Researcher: How can a small helical binder grip a surface where greasy side chains, charges and bare backbone lie side by side? That is the problem posed by this site on dihydrofolate reductase type 3.

The target sequence is: MLISLIAALAHNNLIGKDNLIPWHLPADLRHFKAVTLGKPVVMGRRTFESIGRPLPGRRNVVVSRNPQWQAEGVEVAPSLDAALALLTDCEEAMIIGGGQLYAEALPRADRLYLTYIDAQLNGDTHFPDYLSLGWQELERSTHPADDKNSYACEFVTLSRQR

The starting binder is: MSRKYKIRVVAFQTIQKLRFKKPEYANDKKFHYKALLEAVKKEGFKISEKEFKEIFEEFWDDLMNI

Modeller: The structures and effects on binding I describe are computed, so they are plausible guesses rather than measurements. Each trial is compared with the parent, the best design up to that point.

Researcher: What happens on changing glutamine 16 to lysine, in the binder's first helix?

Modeller: It is predicted to destabilize the complex greatly. Gln16 lies against the target's Leu20 and hydrogen-bonds to Ser50 and the Ile21 backbone. Lysine has no reliable placement, but the loss of an amide that both donates and accepts hydrogen bonds may be the cause.

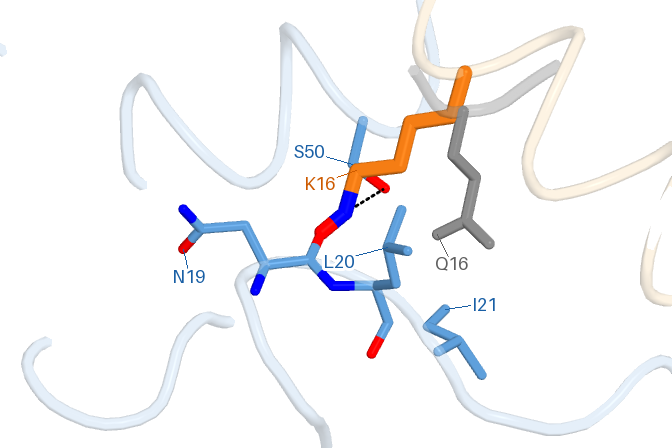
Glutamine 16 to lysine near the target's Leu20, Ile21 and Ser50, with the old side chain gray, the new one orange and target residues blue. Here and below, any dashes link polar atoms that lie close in one sampled model; the text goes by what most predictions agree on, which may be fewer bonds.

Researcher: And phenylalanine 59 to tyrosine, in the third helix?

Modeller: That is expected to reduce affinity. Phe59 rests against the target's His24. The added hydroxyl may be hard to accommodate, though the variant's position is too uncertain to tell.

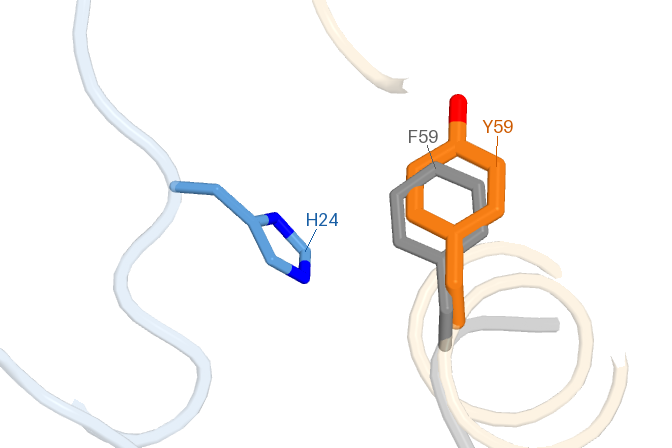
Phenylalanine 59 to tyrosine beside the target's His24.

Researcher: Methionine 1 to valine, with glutamate 58 to histidine?

Modeller: The pair is predicted to destabilize the complex. At the binder's tip, valine keeps methionine's contact with the target's Tyr151. In the third helix, histidine only grazes the target's Lys148, where glutamate forms a salt bridge. I suspect the lost bridge, but neither swap is isolated.

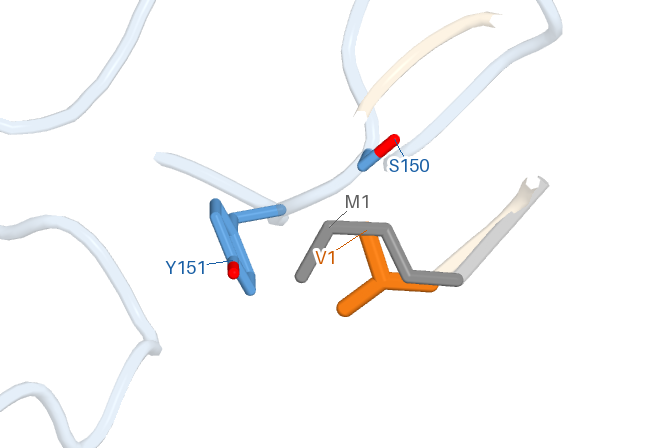
Methionine 1 to valine near the target's Ser150 and Tyr151.

Researcher: What about glutamate 58 to aspartate?

Modeller: Expected affinity is about unchanged. The shorter acid keeps the salt bridge to the target's Lys148, suggesting that charge matters more than length. The parent keeps glutamate.

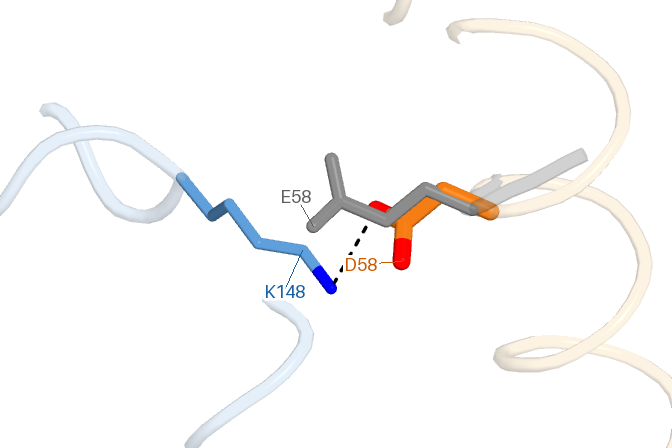
Glutamate 58 to aspartate beside the target's Lys148.

Researcher: Arginine 19 to glutamine, in the first helix?

Modeller: This swap is expected to reduce affinity. Arginine touches the target's Ile51 and Gly52 and hydrogen-bonds to the Ile51 backbone. Glutamine retains only Gly52, perhaps for lack of reach. The binder's Arg8 also loses its hold on the target's His24 and Asp147 backbone.

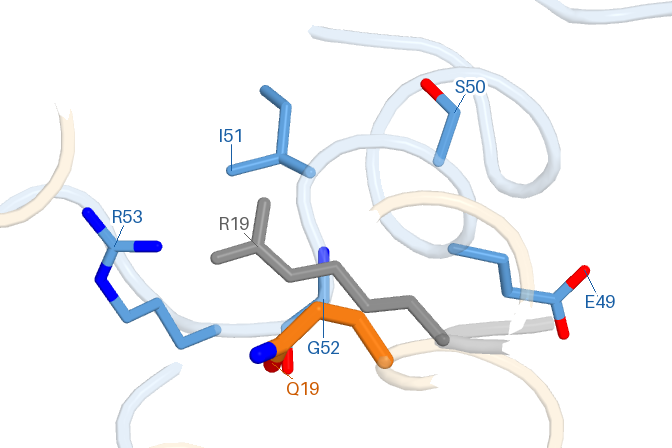
Arginine 19 to glutamine near the target's Ile51 and Gly52.

Researcher: Leucine 63 to phenylalanine, in the third helix?

Modeller: The complex is predicted to be destabilized. Leucine brushes the target's His24, Leu29 and Arg53, while the ring brushes Ser50, Ile51 and Arg53. The binder's Arg8 loses its backbone bond to the target's Asp147, so the added bulk may shift the fit.

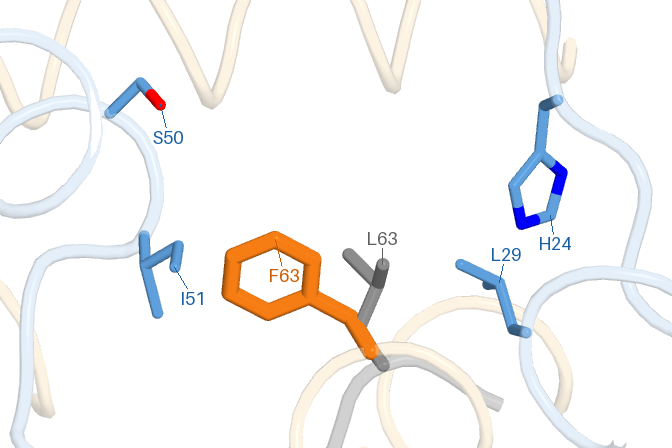
Leucine 63 to phenylalanine among the target's His24, Leu29, Ser50 and Ile51.

Researcher: Glutamate 58 to histidine, now with isoleucine 66 to serine?

Modeller: Together they are expected to reduce affinity. The binder's terminal Ile66 nestles against the target's Leu29, Phe32 and Leu55, and its backbone bonds to Arg58. Serine offers little to that greasy patch, and histidine lacks the charge suited to the target's Lys148. Either could matter, and the new contacts are unresolved.

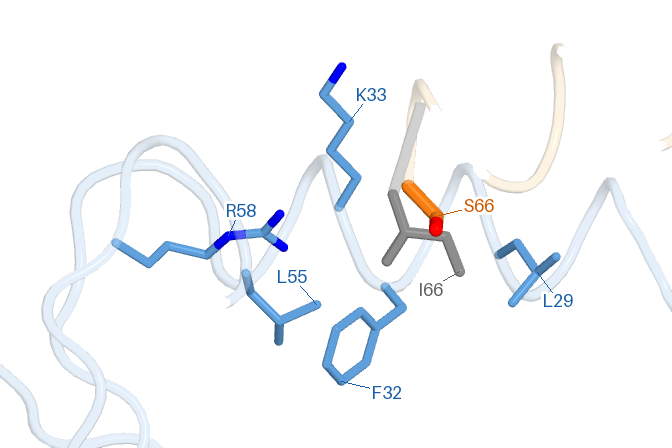
Isoleucine 66 to serine near the target's Leu29, Phe32, Leu55 and Arg58.

Researcher: How does glutamine 16 to glutamate fare?

Modeller: It is predicted to destabilize the complex, with no dependable binding arrangement. Glutamate has nearly glutamine's shape but cannot donate a hydrogen bond to the target's Ile21 backbone. Since lysine also fares poorly, the site seems to prefer a neutral amide to either charge.

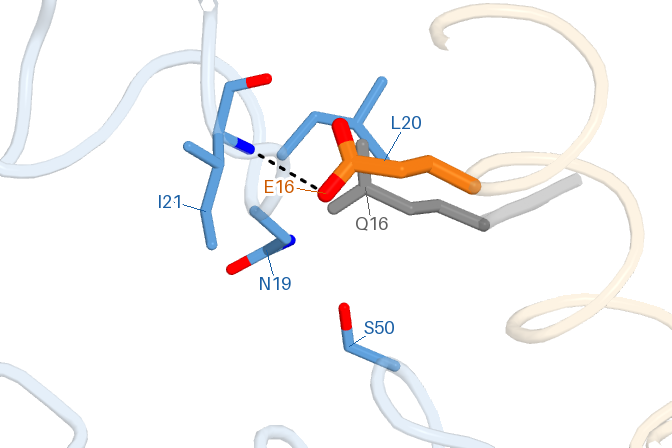
Glutamine 16 to glutamate near the target's Leu20, Ile21 and Ser50.

Researcher: Glutamine 16 to valine, plus isoleucine 66 to aspartate?

Modeller: These are expected to reduce affinity sharply. Valine cannot make glutamine's hydrogen bonds, and aspartate replaces a greasy contact with a charge. Neither can be placed with assurance, and I cannot divide the blame.

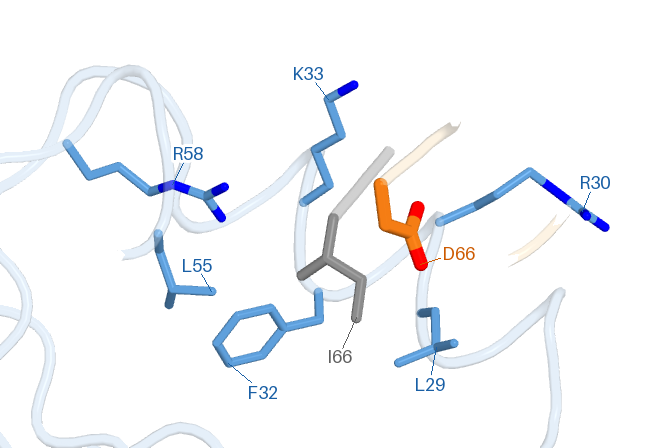
Isoleucine 66 to aspartate near the target's Leu29, Phe32 and Leu55.

Researcher: Leucine 63 to valine?

Modeller: This is predicted to stabilize the complex, and it becomes the parent. Valine brushes the same target residues as leucine. Elsewhere, the binder's Gln16 settles against the target's Ile21, and its Phe20 against the target's Asn19 and Leu20, although its Ile66 loses Phe32. Given the phenylalanine result, less bulk may let the first helix sit closer.

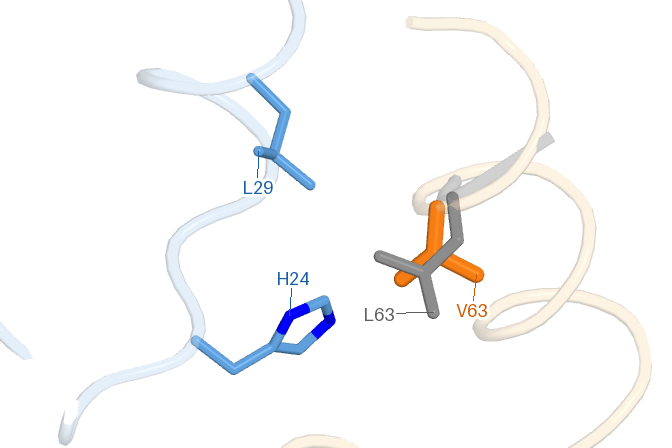
Leucine 63 to valine near the target's His24 and Leu29.

Researcher: Asparagine 65 to threonine, near the binder's end?

Modeller: Expect it to reduce affinity. Both residues bond through their backbone to the target's Lys33, so the local contact explains little. However, the binder's Arg19 approaches the target's like-charged Arg53, and its Phe20 leaves the target's Leu20.

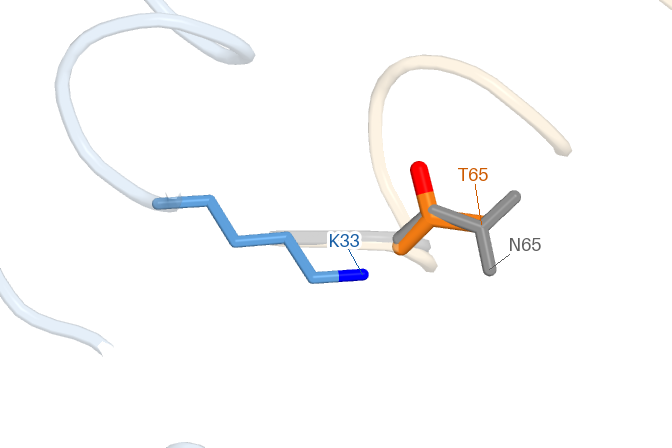
Asparagine 65 to threonine beside the target's Lys33.

Researcher: And its neighbour, methionine 64 to tyrosine?

Modeller: The swap is predicted to destabilize the complex. Tyrosine preserves both the packing and the backbone bond with the target's Arg53. The binder's Arg19 gains the target's Ser50, but its Phe20 loses Asn19, Leu20 and Ser50, so the cost may be indirect.

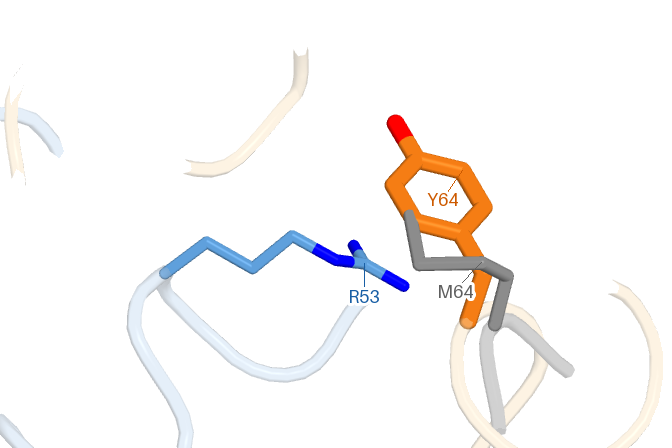
Methionine 64 to tyrosine beside the target's Arg53.

Researcher: Alanine 11 to methionine and glutamine 13 to methionine, both in the first helix?

Modeller: They are expected to enhance affinity, and both pass into the parent. Gln13 only skims the target's Leu20 in the parent, whereas Met13 lies against Leu20 and Pro22, a natural match for a flexible nonpolar chain. Position 11 makes no lasting target contact either way, but its contribution cannot be excluded.

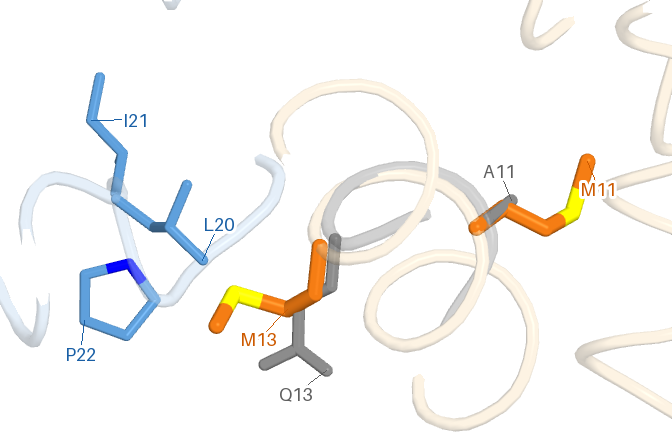
Glutamine 13 to methionine and alanine 11 to methionine, with the target's Leu20, Ile21 and Pro22.

Researcher: Phenylalanine 59 to tyrosine, combined with isoleucine 66 to phenylalanine?

Modeller: A large destabilization of the complex is predicted. Tyr59 keeps the target's His24, and Phe66 adds Phe32 and Ile51 to isoleucine's contacts, so more contact is no guarantee. The binder's Arg19 again nears the target's Arg53, which may repel it. Tyr59 is unfavorable alone in an earlier parent, so Phe66 cannot take all the blame.

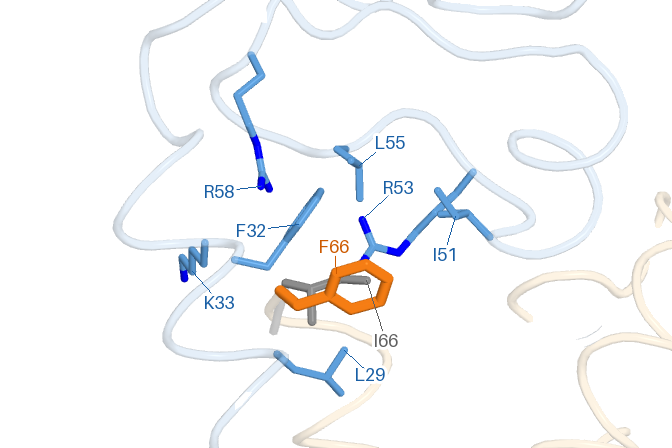
Isoleucine 66 to phenylalanine among the target's Leu29, Phe32, Ile51 and Leu55.

Researcher: Phenylalanine 20 to histidine in the first helix, with asparagine 27 to tyrosine in the following loop?

Modeller: The predicted stability hardly moves, so the parent stays. Histidine gives up the target's Asn19 and Leu20 but reaches Arg46 and hydrogen-bonds to Ser50. Where asparagine grazes the target's Arg53, tyrosine lies against Gly52 and Arg53 and bonds to the Ile51 backbone. The binder's Met64 loses its packing with Arg53, so gains and losses may cancel.

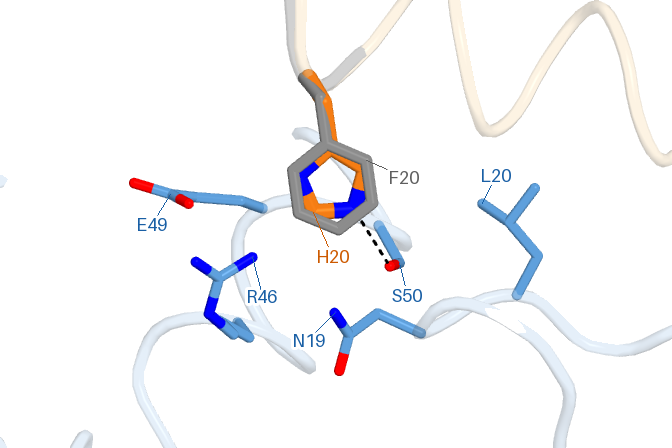
Phenylalanine 20 to histidine near the target's Arg46, Glu49 and Ser50.

Researcher: Phenylalanine 12 to asparagine, in the first helix, with phenylalanine 20 to arginine?

Modeller: This pair is predicted to stabilize the complex and is carried forward. Phe12 leans on the target's Ile21, Trp23 and His24, while Asn12 keeps His24 and hydrogen-bonds to the backbone of the other two. Arg20 gives up the target's Leu20, stays against Asn19, Glu49 and Ser50, and bonds to Ser50 and the Asn19 backbone. The binder's Asp62 also gains a bond to the target's His24. Both swaps plausibly satisfy polar groups that phenyl rings cannot, though their shares are unknown.

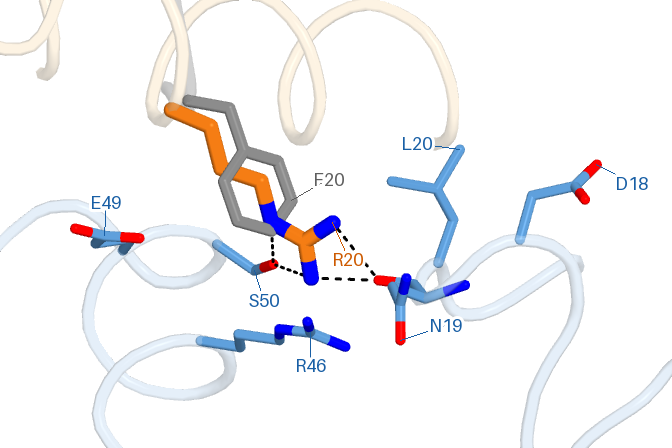
Phenylalanine 20 to arginine near the target's Asn19, Glu49 and Ser50.

Researcher: Glutamine 16 to valine, with arginine 20 to lysine?

Modeller: That combination is expected to reduce affinity. Valine still touches the target's Leu20 and Ser50 but loses Ile21 and its backbone bond. Lysine keeps only the target's Glu49, losing both of arginine's hydrogen bonds. Positive charge is preserved, so the missing bonds at either position are the likelier cause.

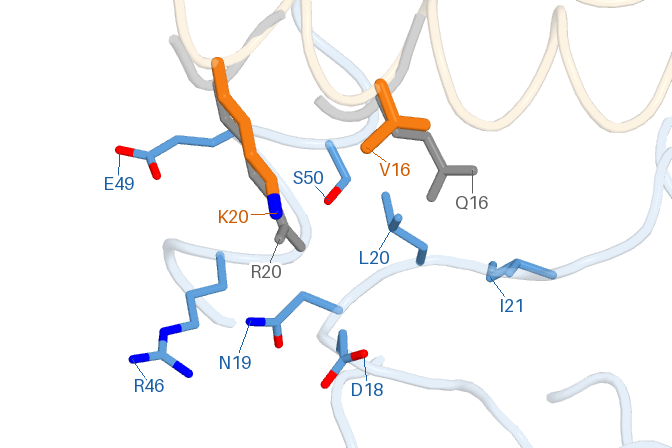
Arginine 20 to lysine and glutamine 16 to valine, near the target's Asn19, Ile21, Glu49 and Ser50.

Researcher: Lysine 41 to arginine, in the second helix?

Modeller: No real change in affinity is expected. Neither side chain makes steady contact with the target, and the parent keeps lysine.

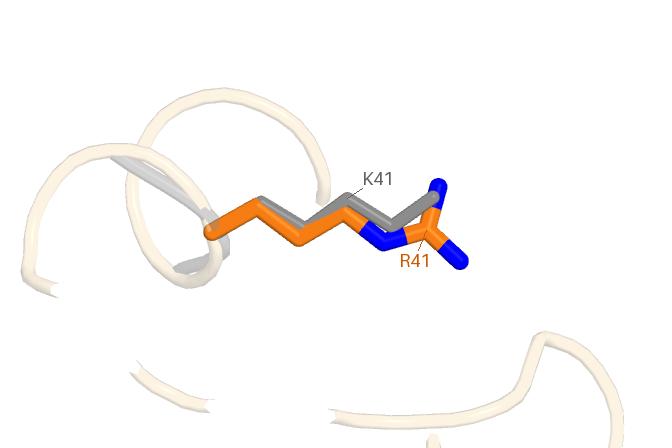
Lysine 41 to arginine, with no target residue close enough to be drawn.

Researcher: Which design is best overall?

Modeller: The one carrying Met11, Asn12, Met13, Arg20 and Val63. It is predicted to form a far more stable complex than the starting binder, with a confidently modelled interface.

Its sequence is: MSRKYKIRVVMNMTIQKLRRKKPEYANDKKFHYKALLEAVKKEGFKISEKEFKEIFEEFWDDVMNI

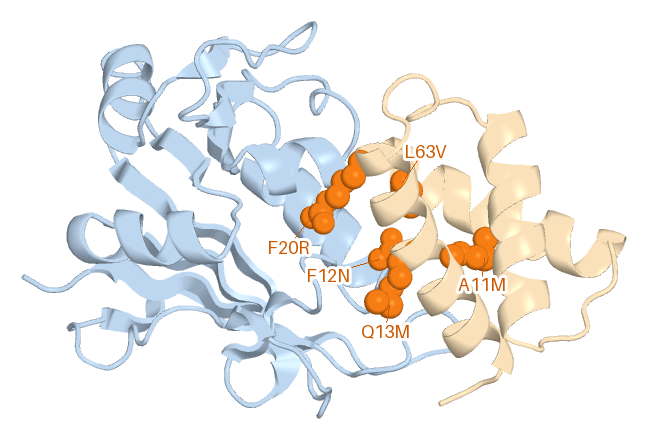
The final complex, with the target pale blue, the binder pale orange and side chains that differ from the start as orange spheres.

Researcher: So what does this target want from a binder?

Modeller: The predictions favor a first helix that hydrogen-bonds to the target's backbone: amides at binder positions 12 and 16, and arginines at 19 and 20. Nonpolar Met13 suits the target's Leu20 and Pro22, though the evidence for 12, 13 and 20 comes from paired swaps.

Toward the other end, they favor an acid at 58 facing the target's Lys148, phenylalanine at 59 against His24, and small valine at 63. Met64 and Asn65 are worth keeping, as is Ile66 on the target's greasy patch, although its alternatives appear only in pairs. They disfavor a charge at 16, tyrosine at 59 or 64, a ring at 63, and shifts that bring the binder's Arg19 near the target's Arg53.